A site made entirely of loops offers a binder no helix or strand to lie against, only a mixture of aromatic and aliphatic side chains, charged groups and exposed backbone. The problem is to cover the greasy parts without leaving the polar ones short of hydrogen-bond partners. Here that site belongs to CDP-6-deoxy-L-threo-D-glycero-4-hexulose-3-dehydrase reductase from Gammaproteobacteria, and the binder is a 65-residue helical minibinder. The structures are computed, and each effect on binding is a judgment of a predicted interface, with nothing measured.

Target sequence: MSSPTITLRASGAQLSAAAGESCLLEILELHDVAVEYQCRSGYCGACRLKLLKGKVAYRQAPLAFVNDGEILPCCCMPLMDIELEI

Starting binder: SRRMEREIRAALDILAERARRVPGLTRDELFHAFTNNVEQAMRGKADRRLMERLAREKIEEFLRQ

Folding the sequences together gives this model.
């Protein structure tokens, strides 16, 4: 089974996780996609992005507020192919 | 205003309850987490000085436990 594909809506880029990434933020950083962050642990919420399609999983519920349609890439991984508003 | 203060306190109460489940957060980490998340919840409309004062108060309460 192949890794989930991450599609970036604005650029049309399609990214895949390599083995070893622990969160979506790391995947984005490895592909030179700039994402704001501060804590990298789900408690400050600076990394919020809009998730347009698909679902993600968190290892534990983040402290930060997460509205419908938003995700914290610093502490989640895609469960399936996803699309980000960026 | 008193409505704004009540909204900020309500958000901080939720955040503090959640923070009890995350061991090892420092005062600075709590301050950043509380203020950033309150600002998000209030859509940027919170009085910053009030928000920061109330966040510091909540953090002092949290650390005393």
């Amino acid at each position: 089974m192949s890794s989930p594909t991450i599609t970036l809506r604005a650029s049309g880029a399609q990214l895949s996780a390599a083995a070893g990434e622990s969160c979506l933020l790391e995947i984005l950083e490895l592909h030179d996609v700039a994402v704001e962050y501060q804590c990298r642990s789900g408690y400050c919420g600076a990394c919020r992005l809009k998730l347009l399609k698909g679902k993600v999983a968190y290892r534990q519920a983040p402290l930060a507020f997460v509205n419908d349609g938003e995700i914290l890439p610093c502490c989640c991984m895609p469960l399936m192919d996803i699309e980000l508003e960026i | 205003s008193r409505r704004m203060e009540r909204e900020i306190r309500a958000a901080l109460d939720i955040l503090a309850e959640r923070a009890r489940r995350v061991p090892g957060l420092t005062r600075d980490e709590l301050f950043h987490a509380f203020t950033n998340n309150v600002e998000q919840a209030m859509r940027g409309k919170a009085d910053r000085r009030l928000m920061e004062r109330l966040a510091r108060e909540k953090i002092e309460e949290f650390l005393r436990q």

At the start, the binder surrounds target F65 with A11, I14, L15 and R18 from helix 1, and N37 and A41 from helix 2. Binder L25, E29 and A33 lie against target Y43, while R18 and N37 also hydrogen-bond to the target's backbone. Each design is made from, and compared with, the best one so far, which I call the baseline.

The A10R variant is predicted to bind about as well as the starting baseline. Position 10 is on helix 1, and neither alanine nor arginine keeps up any contact with the target, so the added charge apparently has nothing to work on. Alanine stays.

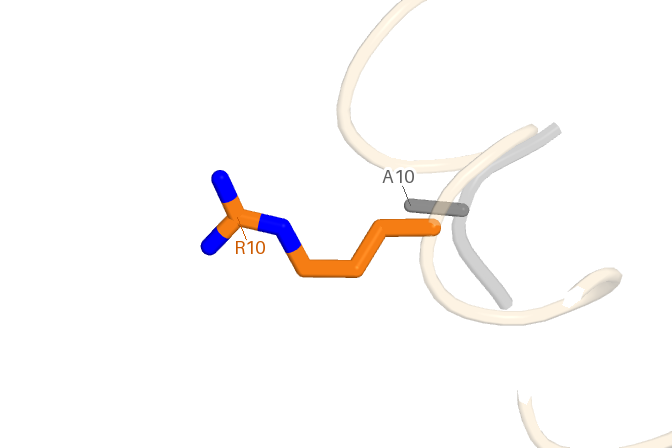
A10R has no target residue near enough to draw; in the close-ups, the old side chain is gray, the new one orange and target residues blue. The close-ups each come from a single predicted structure, whose polar contacts are dashed; the text goes by what most predictions agree on, which may be fewer bonds.

I'd call E29D neutral for predicted binding. On helix 2, glutamate rests against target Y43 and hydrogen-bonds to it, and aspartate does both despite being a methylene shorter. Binder N36 loses its hydrogen bond to the backbone of target C44, at no evident cost. The baseline keeps E29.

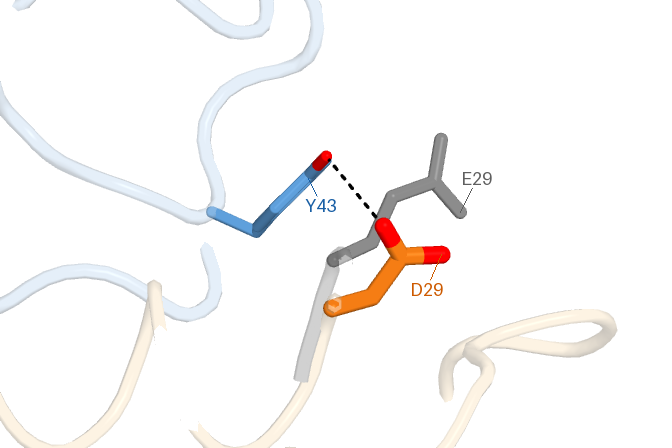
E29D is shown beside target Y43.

Here is the computed call for Q40Y: binding is up, by a large margin. The glutamine, on helix 2, only leans on target R48. Tyrosine spreads across target R48, F65, V66, N67 and E70, and hydrogen-bonds to the N67 backbone and the side chains of N67 and E70. I infer that a broad ring with a polar tip suits this patch, covering surface while giving the polar groups a partner. The bond from binder N36 to target C44 drops out here too. Q40Y is carried forward as the new baseline.

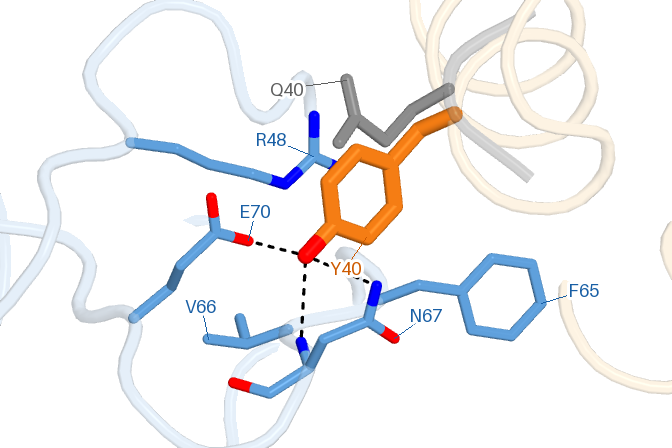
Q40Y is shown with target R48, F65, V66, N67 and E70.

Modeling suggests that with R18L+R43G the binder loses a great deal of affinity. Binder R18, on helix 1, lies along target L63 and F65 and hydrogen-bonds to the backbone of L63 and A64, whereas binder R43 sits in a loop with no lasting target contact. The variant cannot be placed reliably on the target. Leucine cannot make arginine's hydrogen bonds, so I suspect R18L, but glycine could also loosen the loop, and the two effects are not separated. Neither replacement is kept.

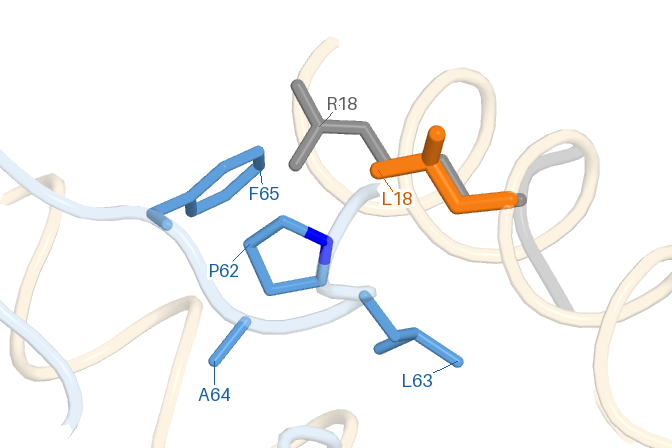
R18L is shown with target P62, L63, A64 and F65.

The L15V variant is a weaker predicted binder than the baseline. Leucine reaches from helix 1 to target F65, while the shorter valine only grazes F65 and L63. Its neighbors suffer as well: binder A11 leaves target F65, and R18 loses its bond to the backbone of target A64. Leucine's reach seems to help seat this stretch of helix, and it stays.

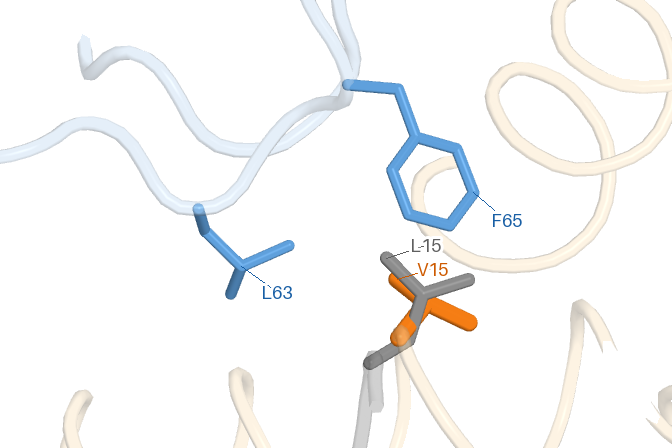
L15V is shown with target L63 and F65.

I'd call E29H+Y40H a loser for modeled binding. Both replacements are on helix 2. H29 still touches target Y43 but gives up the hydrogen bond. H40 retains target R48 and bonds to the N67 and E70 side chains, yet lacks tyrosine's wider packing and its bond to the N67 backbone. Binder V22 also comes off target L63. The smaller ring at 40 may be only a partial substitute, though either histidine could be responsible. The baseline stands.

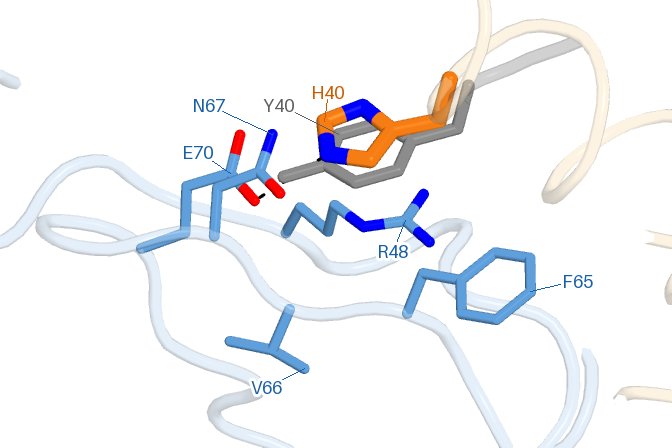
Y40H is shown with target R48, F65, V66, N67 and E70.

For A19W+A33Y, the call is that predicted binding is sharply down. On helix 1, A19 scarcely reaches target L63, and on helix 2, A33 sits against target Y43. Each new ring contacts both Y43 and L63, while binder E29 loses its packing against Y43. These contacts alone do not explain so large a fall. Perhaps two bulky rings crowd a space where alanines let the helices approach closely. Both alanines are retained.

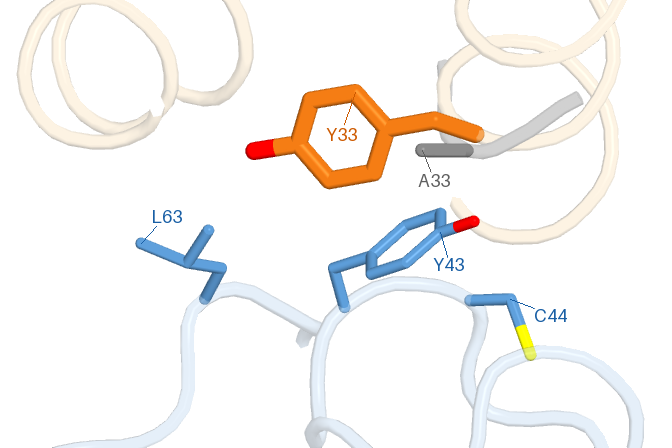
A33Y is shown with target Y43, C44 and L63.

Modeling suggests that R18V+N37V costs the binder much of its affinity. In the baseline, N37 on helix 2 hydrogen-bonds to target R48 and the backbone of Y43 and F65, while nestling against A64 and F65. Valines here and at 18 remove the polar groups that grip the target's main chain, and no dependable bound arrangement emerges. Those missing bonds are a plausible cause, although I cannot divide the blame between the positions. The pair is dropped.

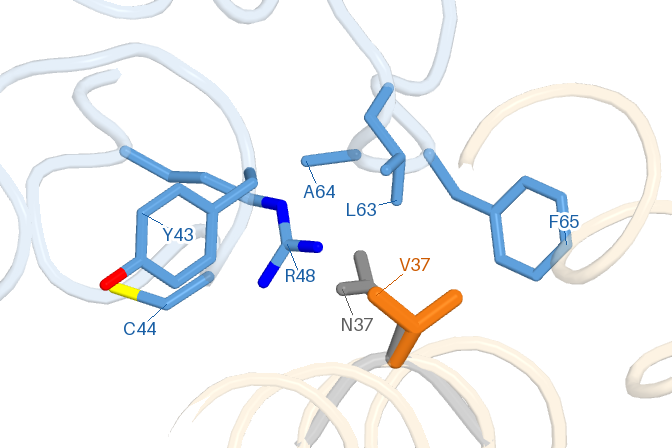
N37V, laid onto the baseline's pose, is shown with target Y43, C44, R48, L63, A64 and F65.

The Y40D variant is expected to be a far weaker binder than the baseline. Its position on the target is too uncertain to read contacts from. Aspartate lacks the ring that spans target R48 through E70 in space, and it would bring a negative charge toward E70; either could hurt. Y40 stays.

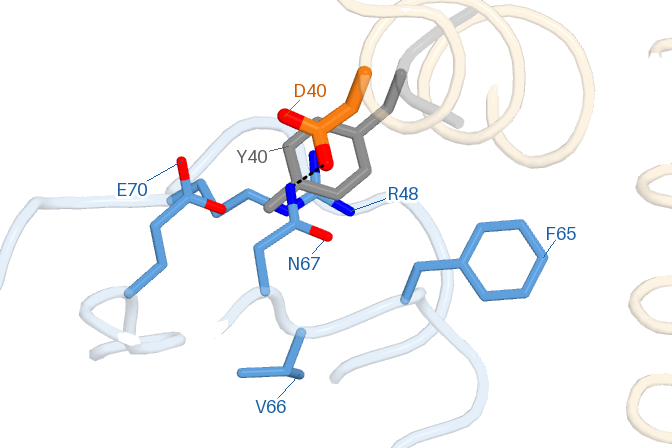
Y40D is shown with target R48, F65, V66, N67 and E70.

I'd call N37Y a heavy loser for predicted binding. Asparagine fits compactly among target Y43, R48 and F65, and with tyrosine there the binder finds no convincing placement. The ring is probably too large, with its hydroxyl too far out to reproduce the amide's bonds to the backbone. The baseline keeps N37.

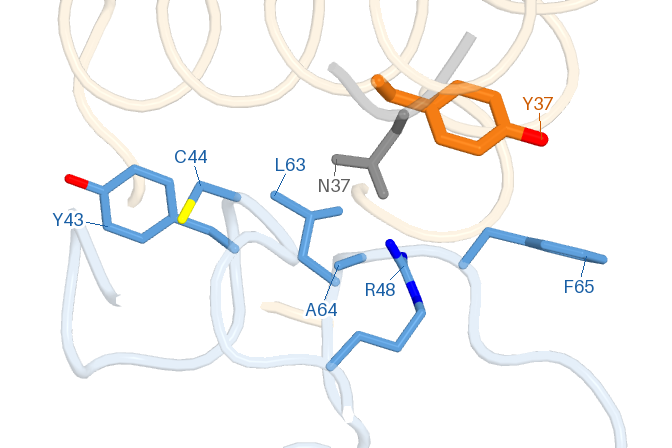
N37Y is shown with target Y43, C44, R48, L63, A64 and F65.

Here is the computed call for N37F: binding is far down. Again there is no trustworthy complex to inspect. Phenylalanine has nearly tyrosine's bulk and no side-chain donor or acceptor, so the hydroxyl alone is unlikely to explain the previous result. Being close to target F65 does not seem to make this a place for an aromatic ring, and the replacement is discarded.

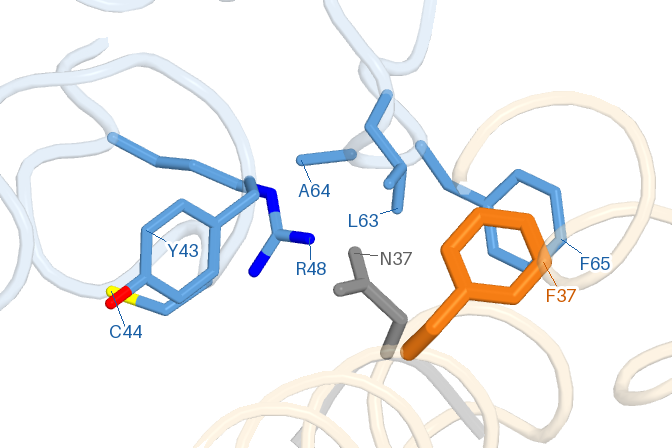
N37F, laid onto the baseline's pose, is shown with target Y43, C44, R48, L63, A64 and F65.

Modeling suggests that upon Y40L the binder suffers a large loss of affinity. The variant has no well-defined position on the target. Leucine is hydrophobic, but it offers neither tyrosine's flat face nor a hydroxyl for target N67 and E70. Taken with the aspartate result, this implies that neither greasiness nor polarity alone is enough at 40. Tyrosine remains.

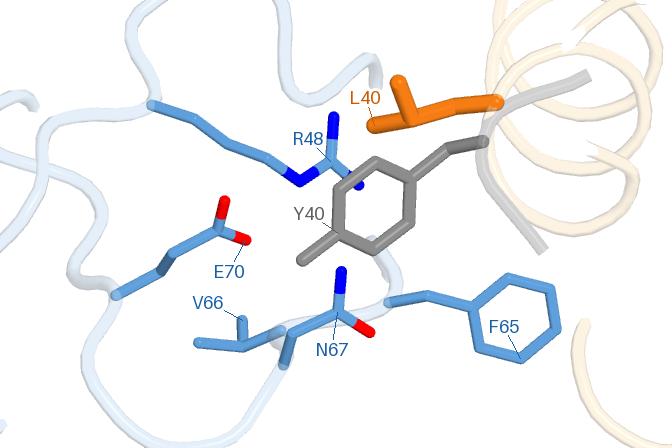
Y40L is shown with target R48, F65, V66, N67 and E70.

The L15T+N37L variant is predicted to bind far more weakly than the baseline. With no reliable structure of the complex, I can only reason from what is removed. Threonine is short and branched, like the valine that falls short of target F65, and leucine at 37 approximates asparagine's shape without its hydrogen bonds. Both may contribute, and neither is carried forward.

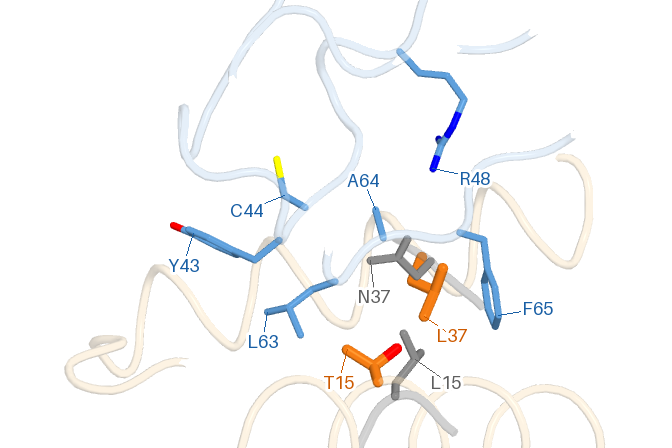
L15T+N37L is shown with target Y43, C44, R48, L63, A64 and F65.

I'd call V22F a winner for predicted binding. From the loop after helix 1, valine touches target L63, and phenylalanine extends that contact to P62. Aromatic faces often sit well on proline rings, which may account for the gain. Binder L15 now also reaches target L63, and binder R21 meets target A61, although Y40 slips off target V66. V22F joins Q40Y in the baseline.

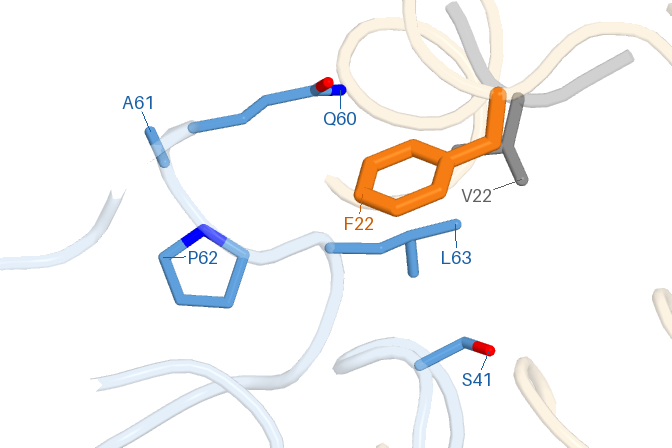
V22F is shown with target S41, Q60, A61, P62 and L63.

The call for N37S+Y40E is that modeled binding is steeply down. Serine keeps contact with target F65 and the bond to its backbone, but loses asparagine's links to Y43, R48 and A64. Glutamate forms a salt bridge with target R48 and a hydrogen bond to N67, yet gives up much of the ring's packing and puts its charge near target E70. Elsewhere, binder E29 bonds to target Y43, N36 bonds to the target's C44 backbone, and F34 touches target L63. These gains apparently cannot offset the lost contacts and likely repulsion, though the share of each replacement is unknown. The baseline is unchanged.

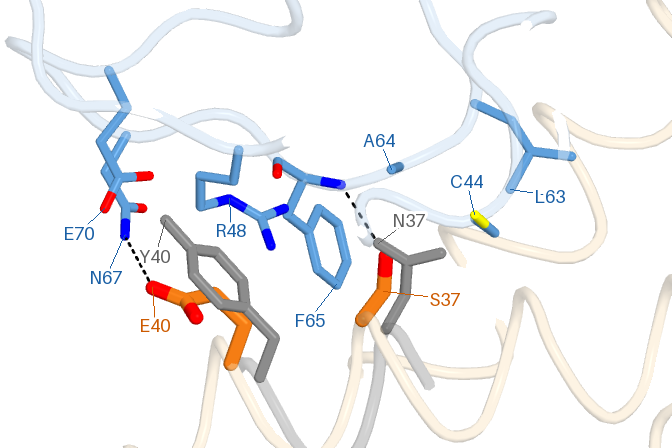
N37S+Y40E is shown with target C44, R48, L63, A64, F65, N67 and E70.

Modeling suggests that with N36A+M42F the binder gains affinity. Both positions are on helix 2. N36 only brushes target Q38 and C44, alanine only brushes C44, and neither methionine nor phenylalanine at 42 holds a contact with the target, so the contacts do not explain the gain. Alanine may steady the helix, or phenylalanine may improve the binder's own packing, but neither is tested alone. Both are carried forward.

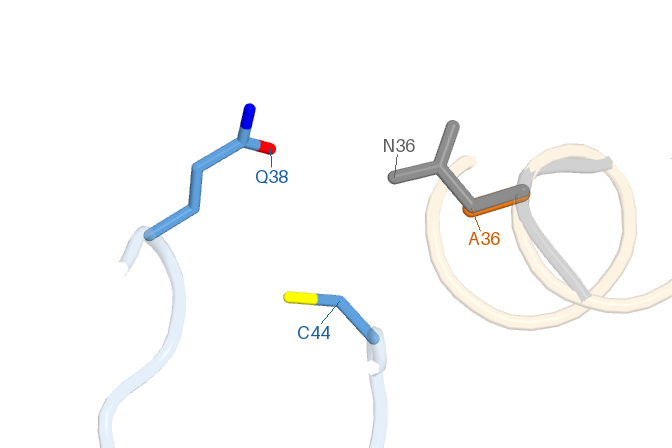
N36A is shown with target Q38 and C44.

The best design overall is therefore Q40Y+V22F+N36A+M42F, which has a confidently modeled interface and is predicted to bind far better than the start.

Final binder: SRRMEREIRAALDILAERARRFPGLTRDELFHAFTANVEYAFRGKADRRLMERLAREKIEEFLRQ

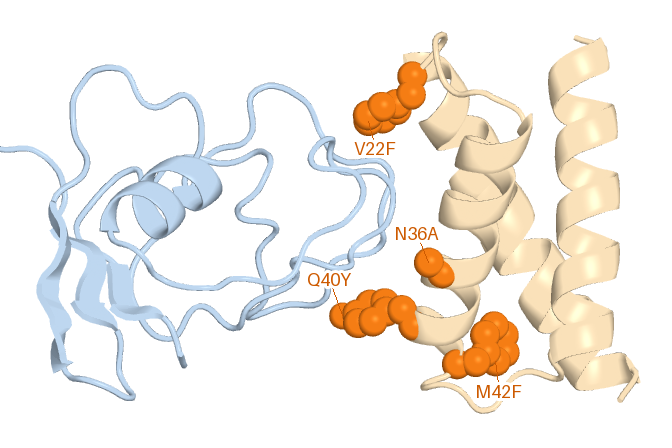
The whole final complex is shown with the target pale blue, the binder pale orange and the side chains that differ from the start as orange spheres.

Against this target, the predictions favor a hydrophobic cradle for F65, fastened by hydrogen bonds to the surrounding loop backbone. Binder A11, I14, L15 and A41 form the cradle, with leucine preferred to valine at 15. Binder R18 bonds to the backbone of target L63 and A64, and N37 ties together target Y43, R48 and F65. Every design that replaces either is predicted to bind much more weakly, although R18 is never changed alone. In the final model, binder R21 adds bonds to the backbone of target A61 and P62, and binder H32 bonds to target Q38.

On either side of that core, the predictions favor particular aromatic rings: tyrosine at 40, whose face and hydroxyl suit target R48, N67 and E70, and phenylalanine at 22, over target P62 and L63. Target Y43 is covered by binder L25, A33 and an acidic residue at 29, where glutamate and aspartate serve about equally. A36 and F42 are favored as a pair. The changes the predictions argue against are rings at 37, an acidic or aliphatic residue at 40, and large aromatics at 19 and 33 together, even though those last rings touch more of the target.